# Nanobody variants against a bacterial monooxygenase

Target, a bacterial monooxygenase: MSTPAISADSKVAMVLMKSEEADATIDVLQVDQPDVKIVDRGPYWYLEHPSEIRVDMARVSQEMGGKDITIGQWLVVMTTFVGRAETDDNSFRVTSEMLELNDPVPAAAS

Starting nanobody, numbered sequentially along the chain: QLQLVESGGGLVQAGGSMRLSCAASGTIANYVMGWHRQAPGKQRELVAKIFLTNPYYDDSVKGRFTISRDNTKNTVYLQMNSLKVEDTAVYYCAAENPFREDLVYWGQGTQVTVSS

All structures and effects on binding described here were computed, and none was tested by experiment.

## 1. Phenylalanine 99 to tyrosine

Mutating phenylalanine 99 to tyrosine in the binder's CDR3 was expected to reduce affinity sharply relative to the starting design, which remained the reference. Phe99 had rested against the target's Ala13, Val15, Tyr46, Thr80, Phe81 and Val82. With tyrosine, no reliable binding pose emerged. This largely nonpolar patch may lack room or a hydrogen-bond partner for the added hydroxyl.

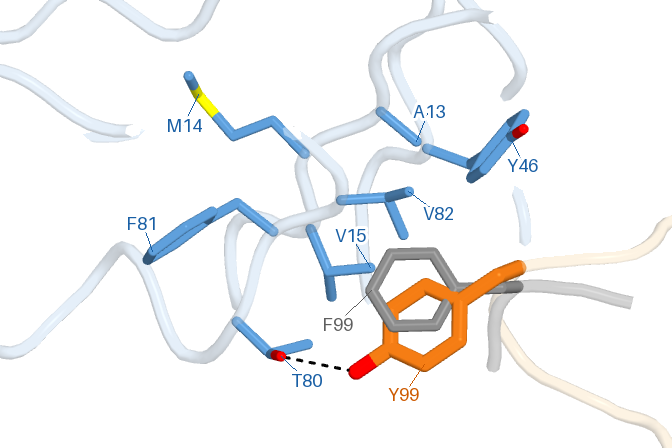
Phenylalanine 99 (gray) to tyrosine (orange), with target residues including Val15, Tyr46 and Val82 in blue. Only one of the repeated predictions is pictured each time, with dashes for its possible hydrogen bonds; the text goes by what most predictions agree on, which may be fewer bonds.

## 2. Glutamate 101 to arginine

The predicted effect of changing glutamate 101 to arginine, also in CDR3, was strongly negative. Glu101 had formed a salt bridge with the target's Arg41, and the variant could not be placed with confidence. Repulsion between the two arginines was a plausible cause.

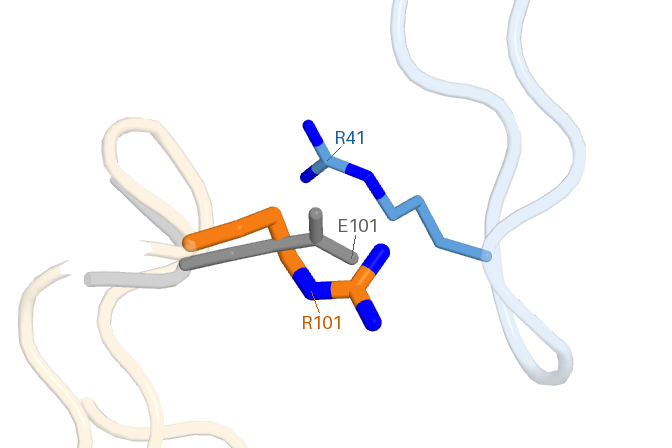
Glutamate 101 to arginine, shown with target Arg41.

## 3. Phenylalanine 99 to isoleucine

Phenylalanine 99 to isoleucine was expected to help, and this variant became the reference. Ile99 kept the same target contacts except for Phe81, while the binder's Phe51 gained one with target Thr79. A smaller, branched hydrocarbon apparently fitted these strands better than an aromatic ring.

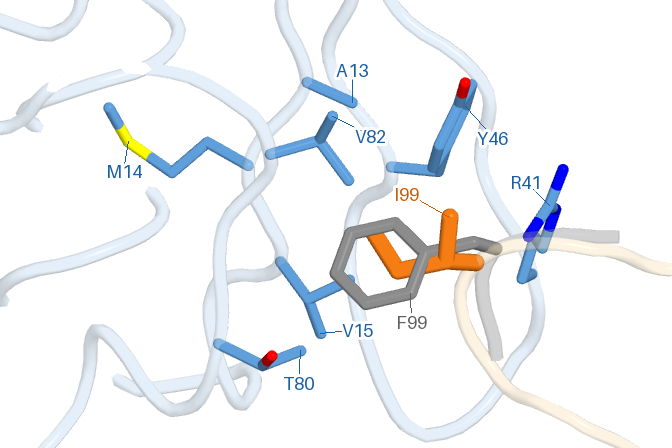
Phenylalanine 99 to isoleucine, with target Ala13, Val15, Tyr46, Thr80 and Val82.

## 4. Glutamate 96 to leucine

In CDR3, glutamate 96 to leucine was expected to hurt badly. Glu96 had made no consistent contact with the target, yet the variant had no convincing pose. The contacts did not explain this, although an effect on loop shape was possible.

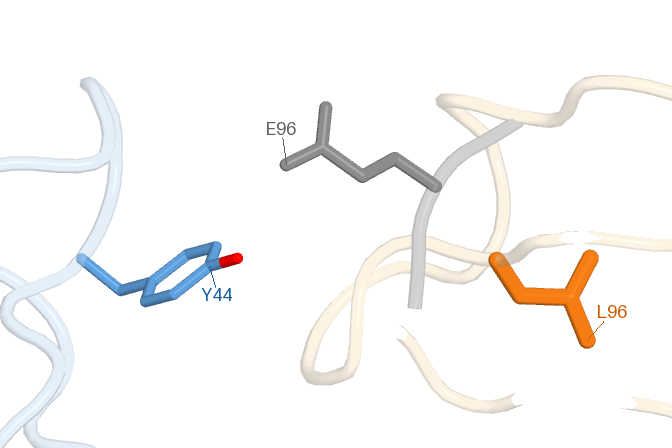
Glutamate 96 to leucine, shown with target Tyr44.

## 5. Isoleucine 99 to leucine

Changing isoleucine 99 to leucine left predicted affinity about the same, so Ile99 stayed. Leucine still met the target's Val15, Thr80 and Val82 but no longer reached Ala13 or Tyr46. Aliphatic character seemed to matter more here than where the side chain branched.

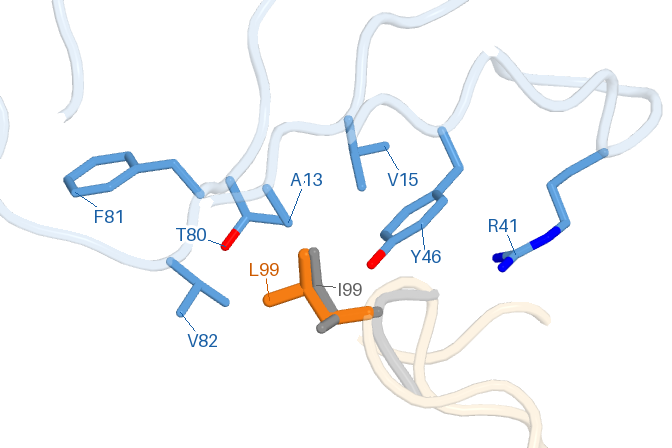
Isoleucine 99 to leucine, with target residues including Val15, Thr80 and Val82.

## 6. Glutamate 101 to proline

For glutamate 101 to proline, the predicted effect was neutral, and the reference was unchanged. Proline gave up the salt bridge but lay against target Arg41 and Tyr46. The binder's Pro98 lost its backbone hydrogen bonds to target Arg41 and Tyr44, while binder Glu96 gained a hydrogen bond to Tyr44. Gains and losses may have balanced.

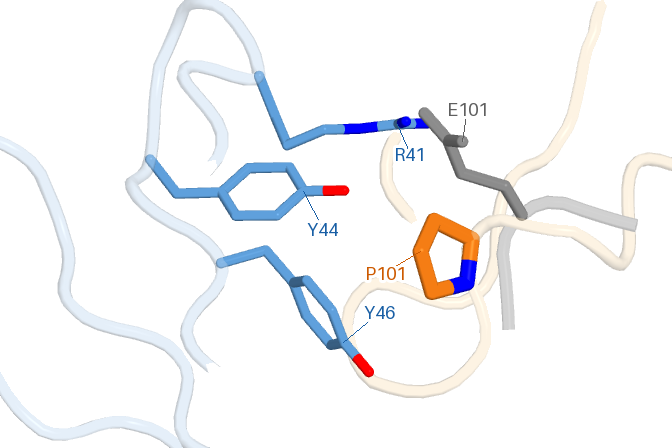
Glutamate 101 to proline, with target Arg41, Tyr44 and Tyr46.

## 7. Proline 55 to threonine

The CDR2 mutation proline 55 to threonine was expected to enhance affinity, and it joined Ile99 in the reference. Proline had made no lasting target contact, and threonine only grazed Pro43. Nearby, the binder's Phe51 exchanged target Val15 for Met17. Releasing proline's backbone constraint may have let the loop settle more favorably.

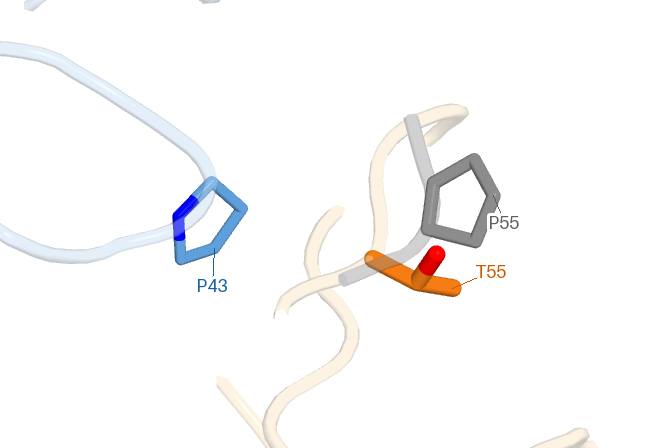
Proline 55 to threonine, shown with target Pro43.

## 8. Phenylalanine 51 to leucine

Phenylalanine 51 to leucine, in CDR2, had a strongly negative predicted effect. The ring had touched the target's Met17, Pro43 and Tyr44, whereas leucine missed Met17. The binder's Pro98 also lost its backbone hydrogen bond to Tyr44. Hydrophobicity alone seemed insufficient without the ring's breadth.

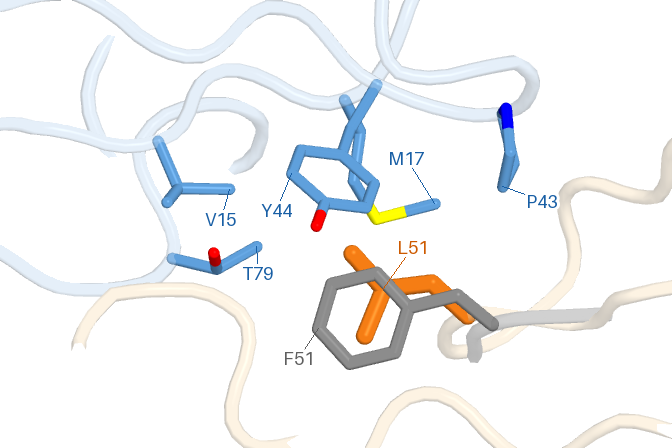
Phenylalanine 51 to leucine, with target residues including Met17, Pro43 and Tyr44.

## 9. Valine 32 to leucine

Mutating valine 32 to leucine in CDR1 was expected to make little difference, and valine was retained. The longer side chain added target Arg41 and Pro43 to the existing Tyr44 contact. Among other shifts, however, the binder's Ile99 lost touch with target Val15 and Thr80, which may have offset the gain.

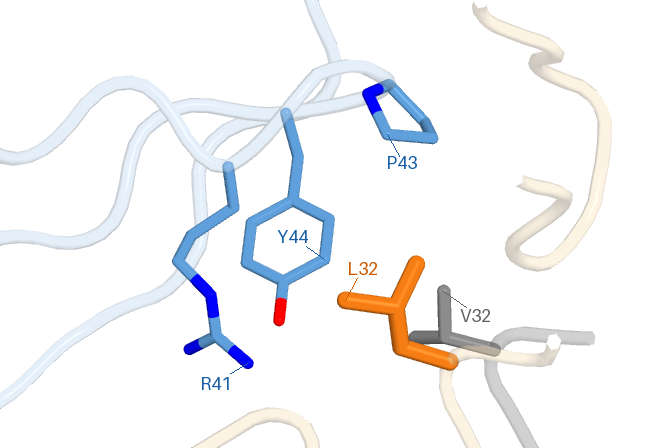
Valine 32 to leucine, with target Arg41, Pro43 and Tyr44.

## 10. Lysine 49 to glutamate

Changing lysine 49 to glutamate in CDR2 was expected to reduce affinity greatly. Lys49 had hydrogen-bonded to the backbone of target Arg41 and leaned on Pro43, and the variant yielded no dependable pose. Lysine can donate a hydrogen bond to a backbone carbonyl and a carboxylate cannot, which could explain the loss.

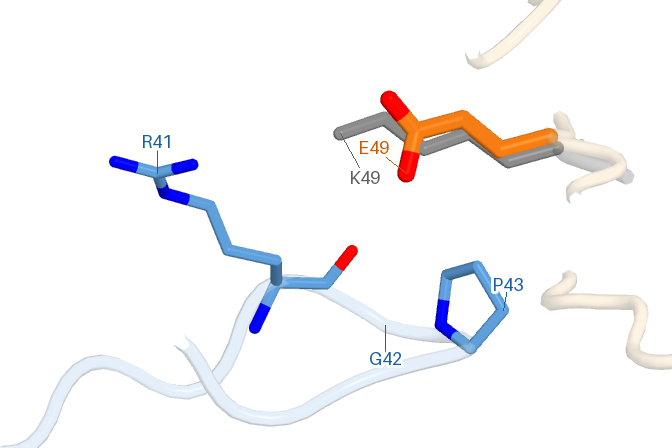
Lysine 49 to glutamate, with target Arg41, Gly42 and Pro43.

## 11. Tyrosine 56 to glutamate

Tyrosine 56 to glutamate, in CDR2, was expected to hurt. Tyrosine had covered Gly42 and Pro43 in a target loop, but glutamate reached only Gly42. The binder's Phe51 also switched from target Met17 back to Val15. Aromatic rings stack well against proline, and a flexible, charged side chain was probably a poor substitute.

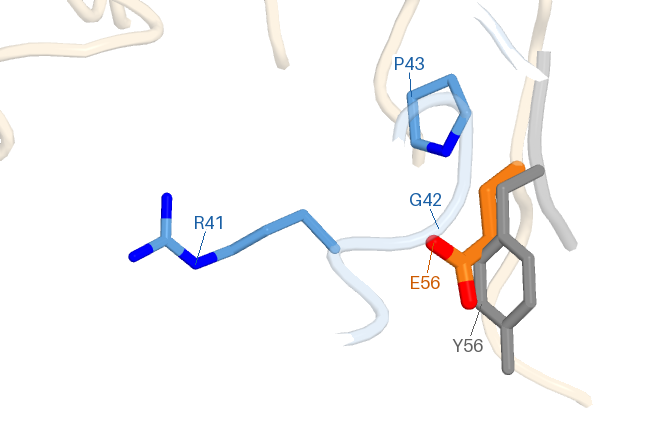
Tyrosine 56 to glutamate, with target Arg41, Gly42 and Pro43.

## 12. Phenylalanine 51 to threonine

With phenylalanine 51 to threonine, the predicted effect was large and negative. Phenylalanine had spanned the target's Met17, Pro43 and Tyr44, while the threonine variant's placement was uncertain. Together with the leucine result, this suggested a need for a large, flat side chain.

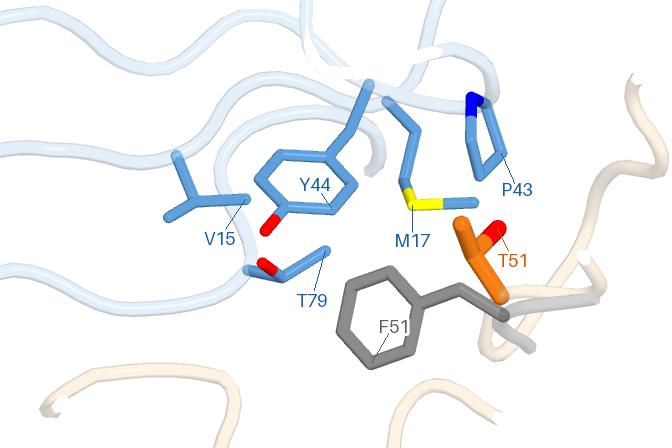
Phenylalanine 51 to threonine, overlaid on the reference pose, with target residues including Met17, Pro43 and Tyr44.

## 13. Threonine 55 to glutamine

Threonine 55 to glutamine was expected neither to help nor to hurt, so Thr55 remained. Both residues only brushed the target's Pro43. Their similar showing supported the idea that the earlier gain came from removing proline rather than from a particular threonine contact.

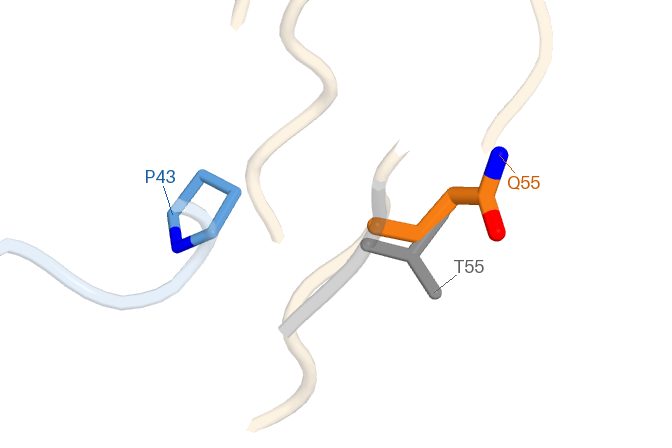
Threonine 55 to glutamine, shown with target Pro43.

## 14. Threonine 53 to isoleucine

The predicted effect of threonine 53 to isoleucine, in CDR2, was negative. Isoleucine turned a marginal contact with target Met17 into a fuller one, but binder Phe51 lost Met17, and binder Pro98 lost its backbone hydrogen bond to target Tyr44. The added bulk may have displaced more valuable interactions.

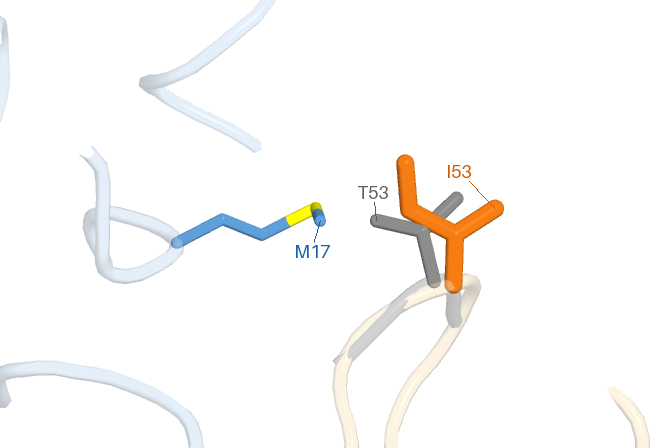
Threonine 53 to isoleucine, shown with target Met17.

## 15. Glutamate 101 to alanine

Mutating glutamate 101 to alanine was expected to enhance affinity, and the change was carried into the reference. The salt bridge to target Arg41 gave way to a faint contact, and binder Ile99 lost target contacts including Ala13 and Val15. These losses did not explain the improvement. Still, both alanine and proline suggested that the salt bridge was dispensable, perhaps because pairing charges carries a desolvation cost.

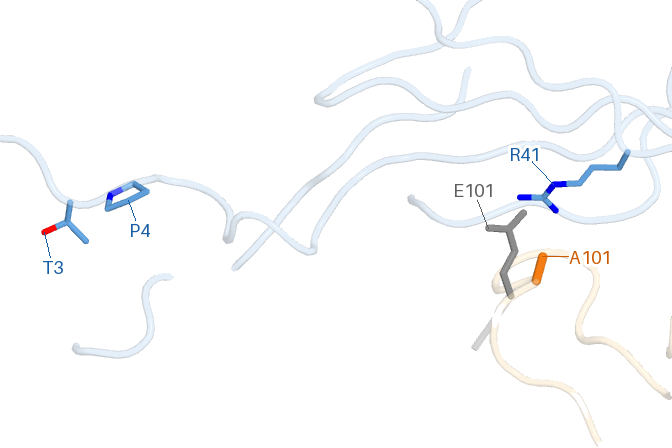
Glutamate 101 to alanine, with target Thr3, Pro4 and Arg41.

## 16. Lysine 49 to glutamate

Lysine 49 to glutamate, now made in the reference carrying Ala101, was again expected to hurt severely and was not kept. Lysine had still bonded to the backbone of target Arg41 and touched Pro43, and no credible pose was found with glutamate. The mismatch therefore appeared to hold with either glutamate or alanine at position 101.

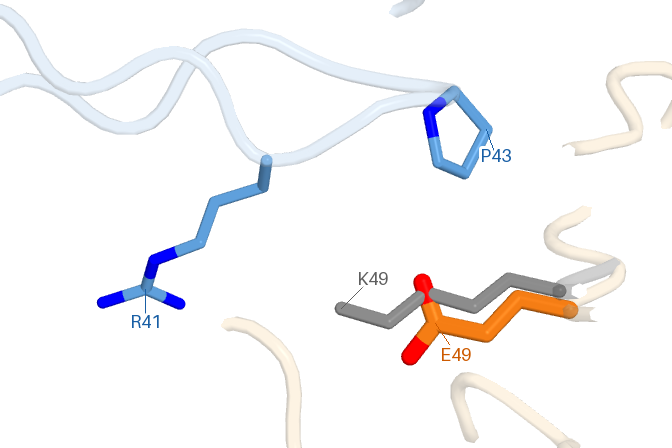
Lysine 49 to glutamate, with target Arg41 and Pro43.

## What the predictions favored

The best design combined proline 55 to threonine, phenylalanine 99 to isoleucine and glutamate 101 to alanine. Their joint predicted effect relative to the start was strongly positive, although confidence in the modeled interface was only moderate.

Final nanobody: QLQLVESGGGLVQAGGSMRLSCAASGTIANYVMGWHRQAPGKQRELVAKIFLTNTYYDDSVKGRFTISRDNTKNTVYLQMNSLKVEDTAVYYCAAENPIRADLVYWGQGTQVTVSS

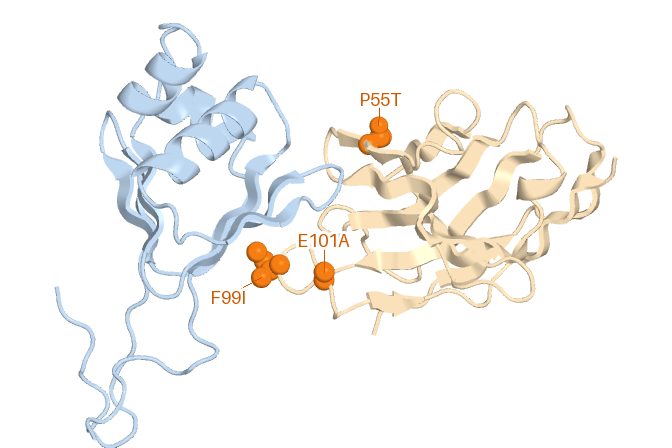
The final complex, with the target in pale blue, the binder in pale orange and side chains that differ from the start as orange spheres.

In the models, the binder's CDR2 carried much of the interface. The predictions favored a hydrogen-bond donor, Lys49, facing the backbone of target Arg41. They also favored aromatic rings at position 51, across target Met17, Pro43 and Tyr44, and at position 56, over target Gly42 and Pro43. The binder's Leu52 and Asn54, never varied, added packing on Met17, and Asn54 bonded to the backbone of target Lys18 and Pro43. Threonine or glutamine suited position 55, and valine or leucine suited position 32 in CDR1.

In CDR3, Pro98 supplied backbone hydrogen bonds to target Arg41 and Tyr44. The predictions favored isoleucine or leucine at position 99, against target Thr80 and Val82, along with a small, neutral alanine at 101 and the original glutamate at 96. They argued against tyrosine at 99, arginine at 101, glutamate at 49 or 56, smaller side chains at 51, isoleucine at 53 and leucine at 96.